# A helical minibinder for the bacteriophage Gp15 protein

A tryptophan marks the binding site on the bacteriophage Gp15 protein from Eubacteriales, where it forms a hydrophobic patch with leucine, methionine and phenylalanine side chains. An acidic loop and a helix near the C-terminus complete the site.

Target sequence: MKSRESEDPCYDLIDDFDLIVSSFQTQYGIRLSREMPGMKWDEFKDLLHGLNEKTPLGRVVAIRSETDREILKTFGKREHKIRREWRAKQVKTVTAKQQEQALKAIQNAFKEMAGGGD

Starting binder, 87 residues: SNEMRAAVKFLLSNGLITDEEAITLIVIIKRAEENPEEFGGLDFESLEEVDAFLAKTSLSPQEKRLLRAALAVKIEFLRARERARRQ

The two are predicted to dock like this:
């Protein structure tokens, strides 16, 4: 959805949410689970994009995105596992039939939301 | 649970919720995991059961609509898996 020319941020907002929480604590001292209800969305986005490479998320993104051969030679088992799991996520697909069936269920749920949308 | 997070990713990837709504939903799911006495396990088999449960919660109308959508996806994924197993 937020795709651009250098479009792979090398993290997933949902799958990596625990790393995001930890990183907000580490870099900003913010307990995100407590403060999220009152945090404005633009502020959340600015803080997220401001995370540095020393945070839990930042370190994982650096590992996932590394392309320098000399740096890659220094990677051990942990770093290679992180990269393999990330690449595996990028190739996962749902069958067209499962997606169609799930969309029908969602459309029905949204119809009831609109019908009950006080 | 992994099924609920998968449901949120499905809604987000299909443009049915925004990034902001996805984060709202993940926060609700984490609260449910931390408060099983209020939320139980979110293990419903029908939207009728979901609606009965949501009526008992103090969630806002928007939070109820988001959680209901995610639960609908989860229920349908489980039903689709069961149908595939029978073939």
């Amino acid at each position: 959805m937020k795709s651009r020319e250098s479009e792979d941020p090398c993290y997933d907002l949902i799958d990596d949410f625990d790393l995001i929480v930890s990183s907000f604590q580490t870099q900003y001292g913010i307990r995100l689970s407590r403060e999220m209800p009152g945090m404005k969305w633009d502020e959340f986005k600015d803080l997220l994009h401001g995370l540095n490479e020393k945070t839990p998320l930042g370190r994982v993104v650096a590992i996932r995105s590394e392309t320098d051969r000399e740096i890659l030679k220094t990677f051990g088992k942990r770093e290679h596992k992180i990269r393999r799991e990330w690449r595996a996520k990028q190739v996962k697909t749902v069958t067209a039939k499962q997606q169609e069936q799930a969309l029908k269920a969602i459309q029905n749920a949204f119809k009831e939301m609109a019908g009950g949308g006080d | 649970s992994n099924e609920m997070r998968a449901a949120v990713k499905f809604l987000l990837s299909n443009g049915l919720i925004t990034d902001e709504e996805a984060i709202t939903l993940i926060v609700i799911i984490k609260r449910a995991e931390e408060n099983p006495e209020e939320f139980g396990g979110l293990d419903f088999e029908s939207l009728e059961e979901v609606d009965a449960f949501l009526a008992k919660t103090s969630l806002s109308p928007q939070e109820k609509r988001l959680l209901r959508a995610a639960l609908a996806v989860k229920i349908e994924f489980l039903r689709a898996r069961e149908r595939a197993r029978r073939q």

Every structure and every statement about binding here comes from computation, not experiment. Each mutant is made from the current lead, the best design up to that point, and compared with it.

## The C-terminal helix and the hydrophobic patch

The first mutant combines Leu12Val and Ala72Ile. Binder Leu12 rests on target Ile14, while Ala72 has no stable partner. Predicted binding is improved, and both mutations are kept. Val12 only grazes target Ile14, but Ile72 reaches target Ile106 and Ala109. The added hydrophobic contact may explain the gain, though neither mutation is tested alone.

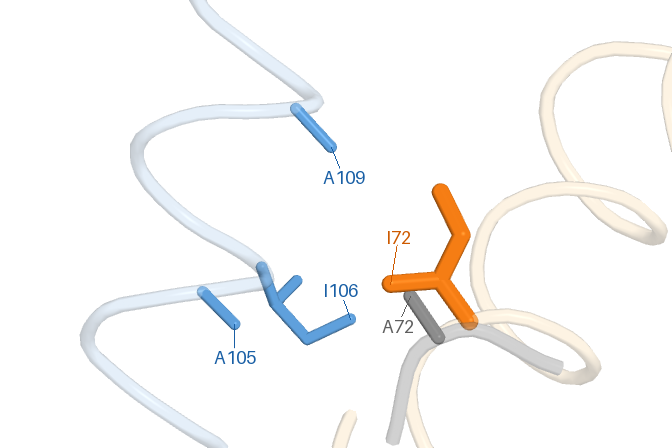
Ala72Ile beside target Ala105, Ile106 and Ala109, with the old side chain gray, the new one orange and target residues blue. In every panel, a dashed line is a polar contact in that particular model; some don't hold up in repeat predictions, and the text doesn't count them.

Lys9Phe and Ile23Ala come next. Binder Lys9 touches target Ile14 and pairs with Asp15, and Ile23 nestles among target Leu13, Phe17, Met36, Trp41 and Phe44. Predicted binding is sharply reduced. The mutant cannot be placed reliably on the target, and either the lost charge or the lost bulk could be responsible.

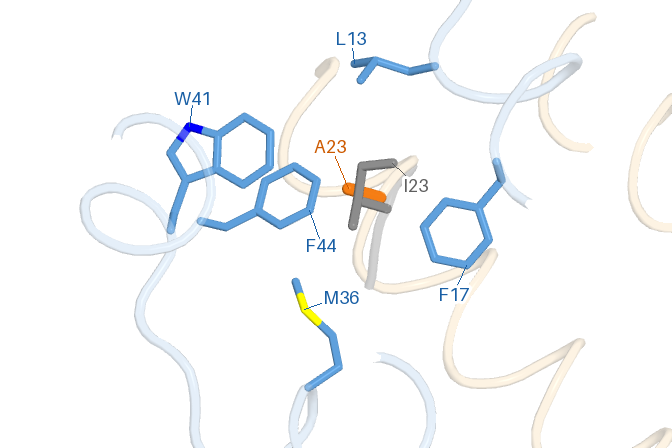
Ile23Ala, overlaid on the earlier pose, among target Leu13, Phe17, Met36, Trp41 and Phe44.

Asn14Gln lengthens a helix 1 amide that touches target Leu103. This improves predicted binding and joins the current lead. Gln14 lies against target Gln99, while binder Leu16 leaves target Phe110. The extra methylene probably helps the amide meet a polar partner.

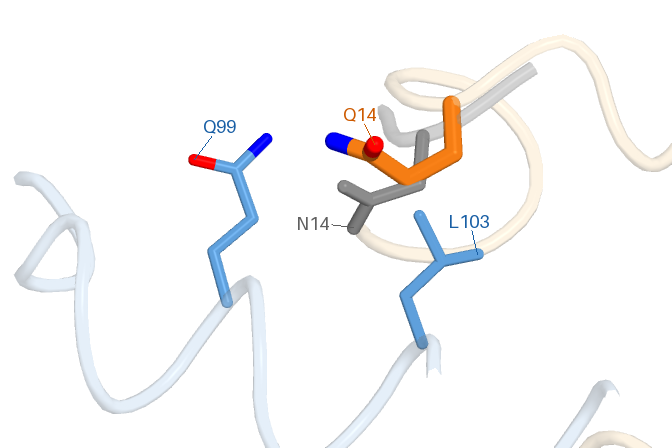
Asn14Gln with target Gln99 and Leu103.

Arg5Tyr is paired with Ile23Pro. Binder Arg5 touches target Ile14, hydrogen-bonds to its backbone and forms a salt bridge with target Asp18, while Ile23 occupies the hydrophobic patch. Predicted binding is greatly reduced, and no dependable complex emerges. Proline, lacking a backbone NH, may distort helix 2, and tyrosine gives up a charge.

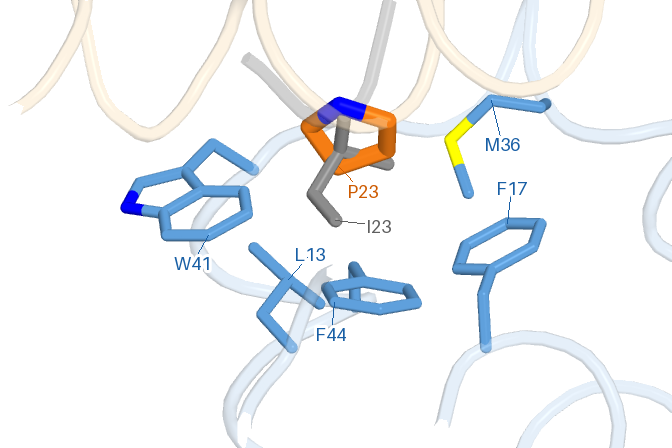
Ile23Pro facing target Leu13, Phe17, Met36, Trp41 and Phe44.

Asp19Ile replaces a helix 2 carboxylate lying against target Leu13 and Trp41. The result is reduced predicted binding. Isoleucine keeps both neighbours, so local contacts offer no explanation. Farther away, binder Ile72 loses target Ala109 and binder Arg83 loses its hydrogen bond to target Gln101, suggesting a shift in seating.

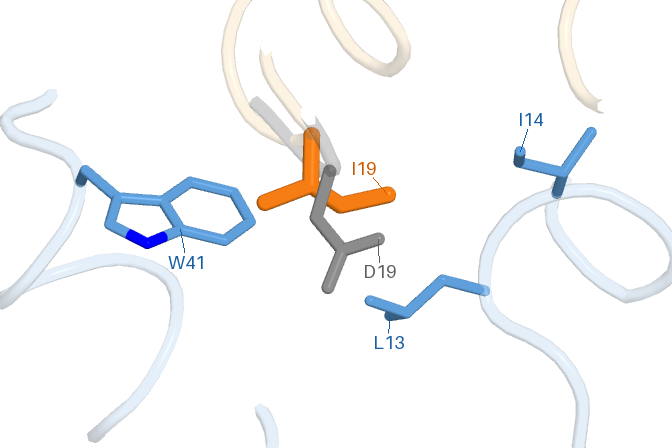
Asp19Ile beside target Leu13, Ile14 and Trp41.

## Helix 1 and its partners

Lys9Asp reverses the charge of a binder residue that forms salt bridges with target Asp12 and Asp15. Predicted binding is severely reduced. No convincing arrangement is found, most likely because the acidic loop repels another carboxylate.

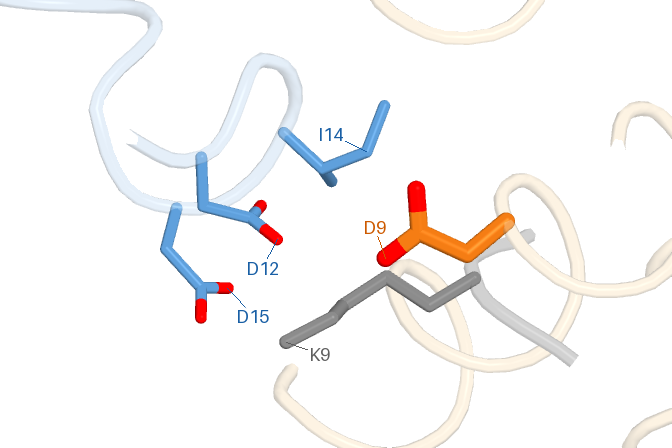
Lys9Asp with target Asp12, Ile14 and Asp15.

Arg5Tyr now appears alone, replacing the arginine that engages target Ile14 and Asp18. It reduces predicted binding. Tyrosine still leans on Ile14, but the backbone hydrogen bond and salt bridge are gone, and in this setting the ring apparently does not compensate.

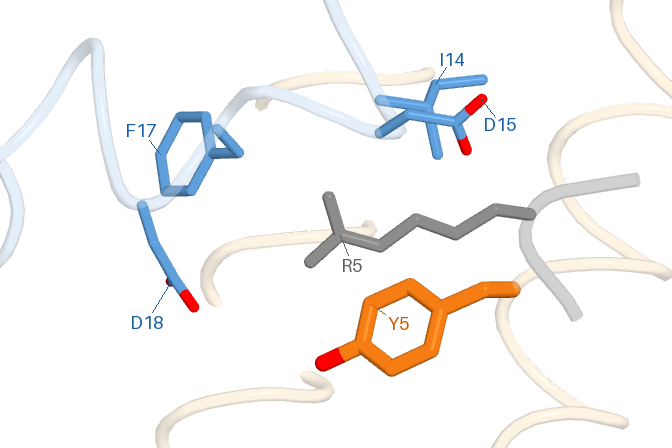
Arg5Tyr near target Ile14, Asp15, Phe17 and Asp18.

Phe10Asn and Leu11Ile alter adjacent binder residues. Phe10 covers target Gln99, Ala102 and Ile106, the last of which Leu11 just brushes. Predicted binding is reduced. Ile11 settles on target Ile106 as binder Ile72 loses it, and Asn10 scarcely reaches the target. Removal of the broad aromatic surface is a plausible cause.

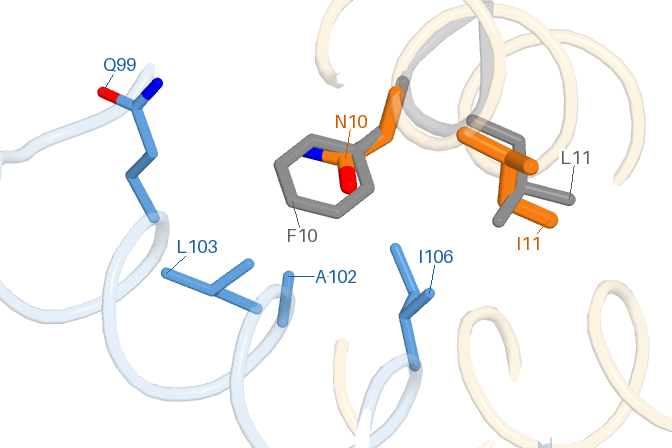
Phe10Asn and Leu11Ile against target Gln99, Ala102, Leu103 and Ile106.

## Helices 2 and 4 and the interface rim

Ile23Val shortens the binder residue in the hydrophobic patch, and Phe77Ile replaces a helix 4 ring touching target Ala102. Predicted binding is essentially unchanged, so the current lead stays. Val23 contacts all five patch residues, while Ile77 makes no lasting contact. A branched hydrophobe one carbon smaller seems adequate for the patch.

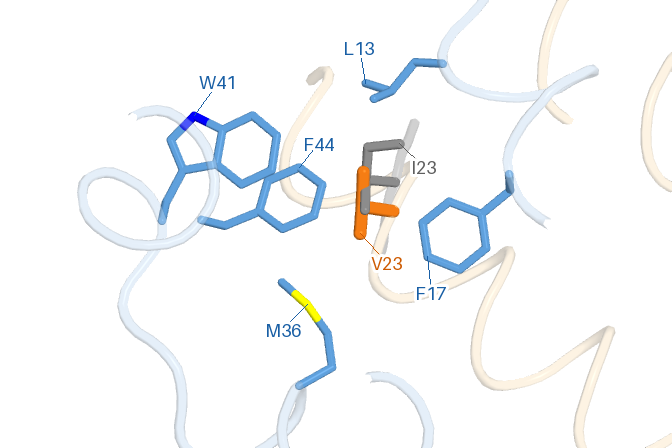
Ile23Val among target Leu13, Phe17, Met36, Trp41 and Phe44.

Ile26Ala comes with Ala80Glu. Binder Ile26 lies on target Ile14 and Phe17, and Ala80 skims target Gln98. Predicted binding is improved, and both are carried forward. Ala26 retains Phe17, Glu80 lies along target Lys97 and Gln98, and binder Ile23 gains target Phe44. An acid near lysine, or closer seating of helix 2, could account for the gain.

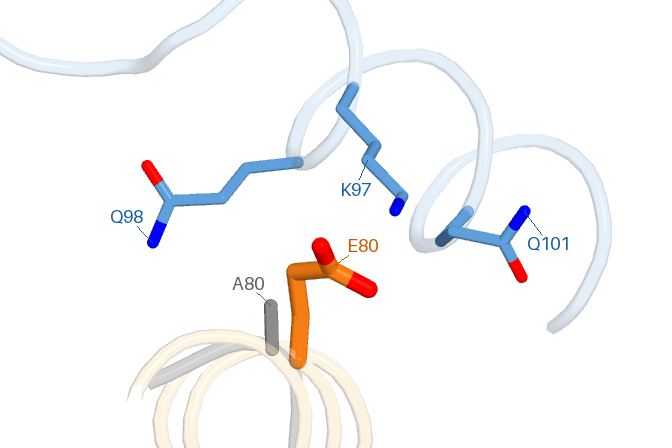
Ala80Glu with target Lys97, Gln98 and Gln101.

Arg5Tyr returns alongside Thr18Asp. Binder Arg5 still engages target Ile14 and Asp18, whereas Thr18, in a binder loop, has no stable target contact. The pair improves predicted binding and enters the current lead. Tyr5 keeps only the contact with Ile14, and the new aspartate finds no partner, but binder Glu33 no longer sits near target Asp18. Relief of that repulsion may help. Since Arg5Tyr alone was unfavourable earlier, Thr18Asp or the altered background presumably matters.

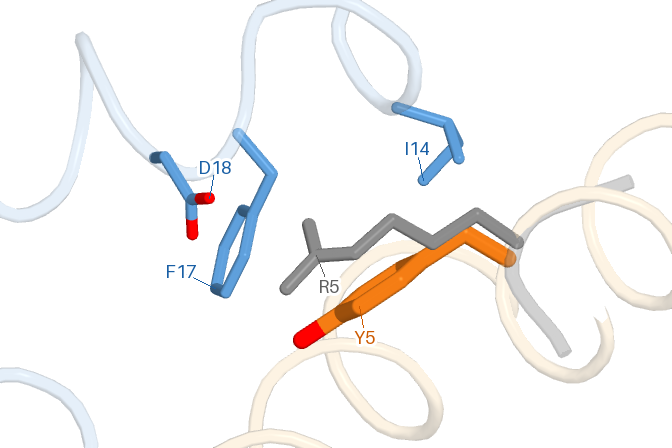
Arg5Tyr near target Ile14, Phe17 and Asp18.

## Around target Trp41 and across the site

Glu20Leu and Glu80Tyr remove two binder acids. Glu20 lies against target Trp41, and Glu80 now forms a salt bridge with target Lys97. Predicted binding is strongly reduced. Leu20 keeps Trp41, and Tyr80 spans target Lys97, Gln98 and Gln101 without the salt bridge. Binder Glu33 also returns toward target Asp18, so poorer electrostatics is a reasonable reading.

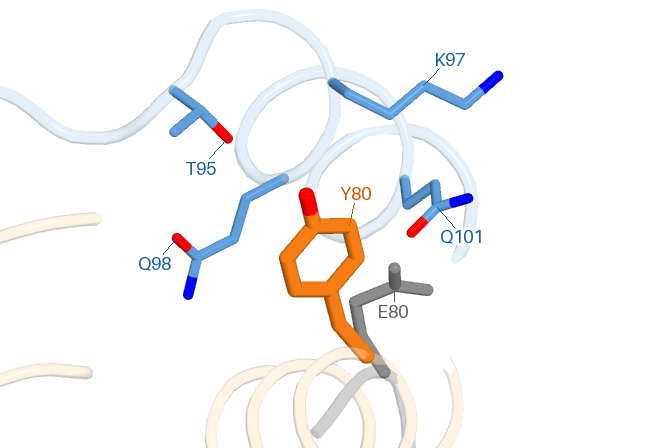
Glu80Tyr beside target Thr95, Lys97, Gln98 and Gln101.

Glu20Ile changes the same neighbour of target Trp41, while Phe77Ile removes a ring that now touches target Val94, Gln98 and Ala102. A large reduction in predicted binding follows, with no trustworthy model of the complex. Phe77Ile was tolerated in an earlier pair, so either position 20 is responsible or the ring has grown more important.

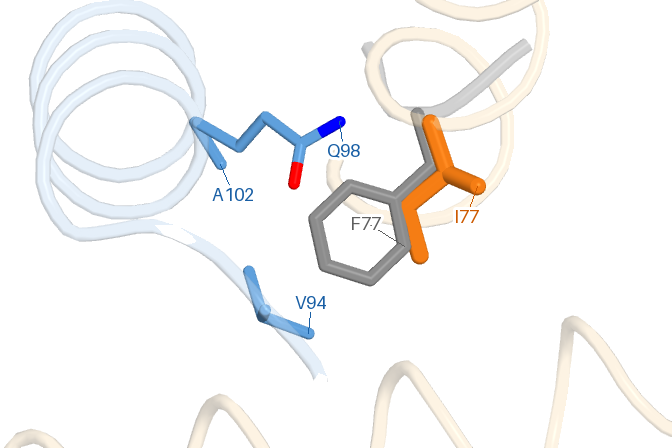
Phe77Ile with target Val94, Gln98 and Ala102.

Glu20Phe puts a ring next to target Trp41, and Asn35Ser changes a binder loop residue with no regular partner. Predicted binding is greatly reduced. Phe20 touches target Met36 and Trp41, but binder Ile23 loses Trp41 and binder Lys9 no longer rests on target Asp12. The ring may compete with Ile23 for the tryptophan.

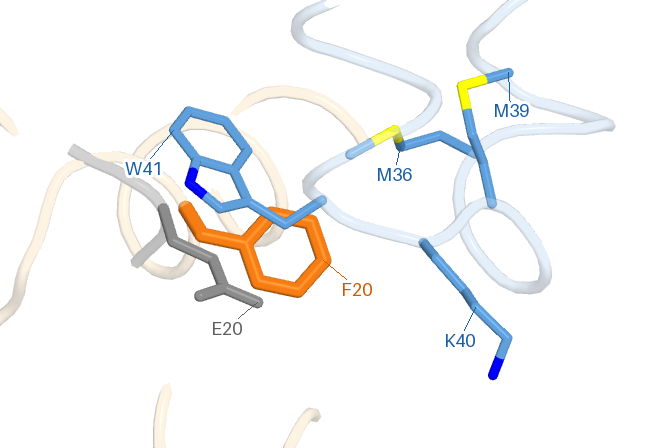
Glu20Phe beside target Met36, Met39, Lys40 and Trp41.

Leu11Glu and Ile23Gln make two binder positions polar, one grazing target Ile106 and the other filling the patch. They sharply reduce predicted binding and leave the binder's placement uncertain. The cost of stripping water from polar groups at nonpolar surfaces is a likely reason.

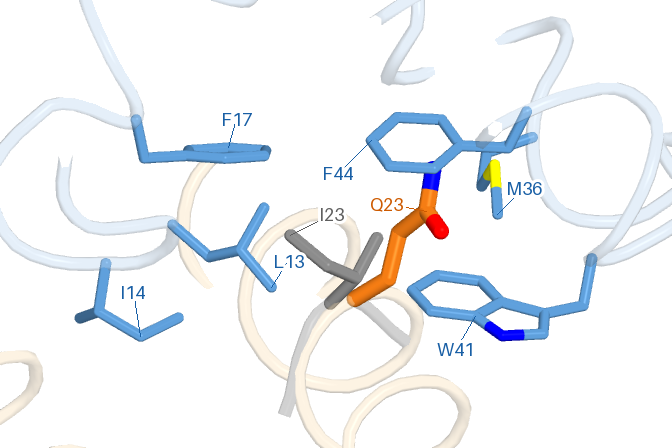
Ile23Gln, overlaid on the earlier pose, among target Leu13, Ile14, Phe17, Met36, Trp41 and Phe44.

Ile23Ala trims the binder's contact with the patch, this time with Asn35Arg at the unengaged loop position. Predicted binding is much reduced. Ala23 reaches only target Met36 and Trp41, and Arg35 finds no partner. An underfilled patch would explain both mutants containing Ala23.

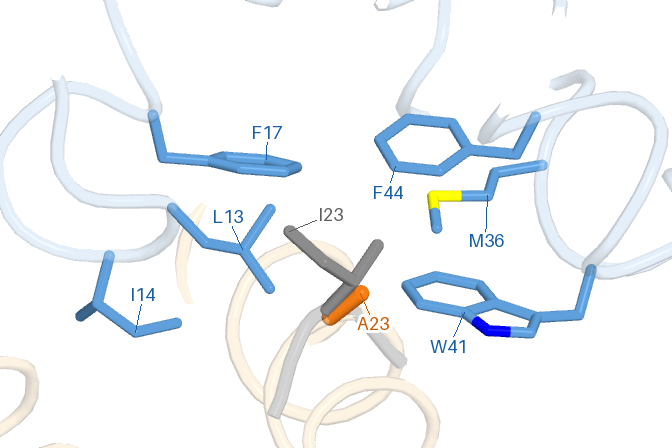
Ile23Ala facing target Leu13, Ile14, Phe17, Met36, Trp41 and Phe44.

Phe10Ile accompanies Glu34Asn. Binder Phe10 rests on target Gln99 and Ala102, and Glu34 hydrogen-bonds to target Ser33. Predicted binding is reduced. Ile10 contacts target Ile106 instead, and the shorter Asn34 hardly reaches Ser33, so either mutation could contribute.

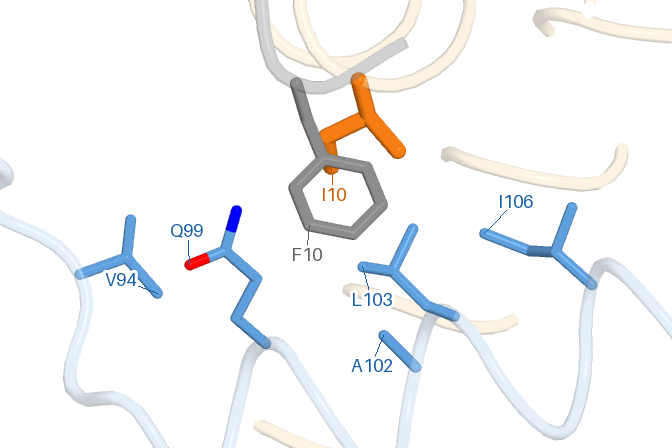
Phe10Ile with target Val94, Gln99, Ala102, Leu103 and Ile106.

Glu20Asp shortens the binder acid against target Trp41 by one methylene. This reduces predicted binding. Asp20 still touches the tryptophan, though binder Lys9 loses its close contact with target Asp12. Because the charge is preserved, reach or glutamate's greater helix propensity may matter.

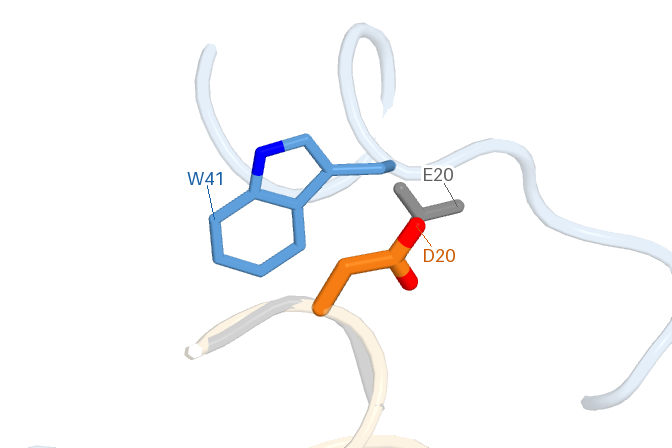
Glu20Asp beside target Trp41.

## The whole interface

The best design overall carries Arg5Tyr, Leu12Val, Asn14Gln, Thr18Asp, Ile26Ala, Ala72Ile and Ala80Glu. Its predicted binding is greatly improved over the start, and its interface is modelled with confidence.

Final sequence: SNEMYAAVKFLVSQGLIDDEEAITLAVIIKRAEENPEEFGGLDFESLEEVDAFLAKTSLSPQEKRLLRAALIVKIEFLRERERARRQ

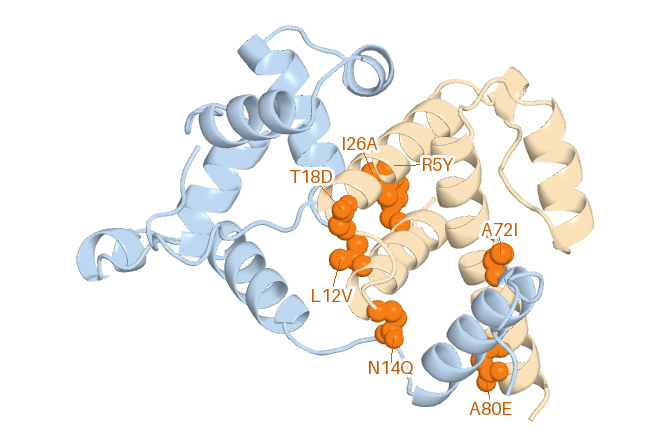
The final complex, with the target pale blue, the binder pale orange and side chains that differ from the start as orange spheres.

The predictions favor a branched hydrophobe, isoleucine or valine, at binder position 23 to fill the patch around target Trp41. Beside it they prefer Asp19 and Glu20, even though the neighbouring target residues are nonpolar. Binder Lys9 supplies the positive charge for target Asp12 and Asp15.

Along the target's C-terminal helix, the favored binder offers Phe10, Ile72 and Phe77 as nonpolar surfaces, Gln14 as an amide for target Gln99, and Glu80 as an acid for target Lys97. Of these, only Gln14 is supported by a single mutation.

The changes to avoid, according to the predictions, are an acid at binder position 9, loss of the ring at 10, hydrophobic replacements at 19 or 20, a shorter acid at 20, and alanine, proline or a polar side chain at 23.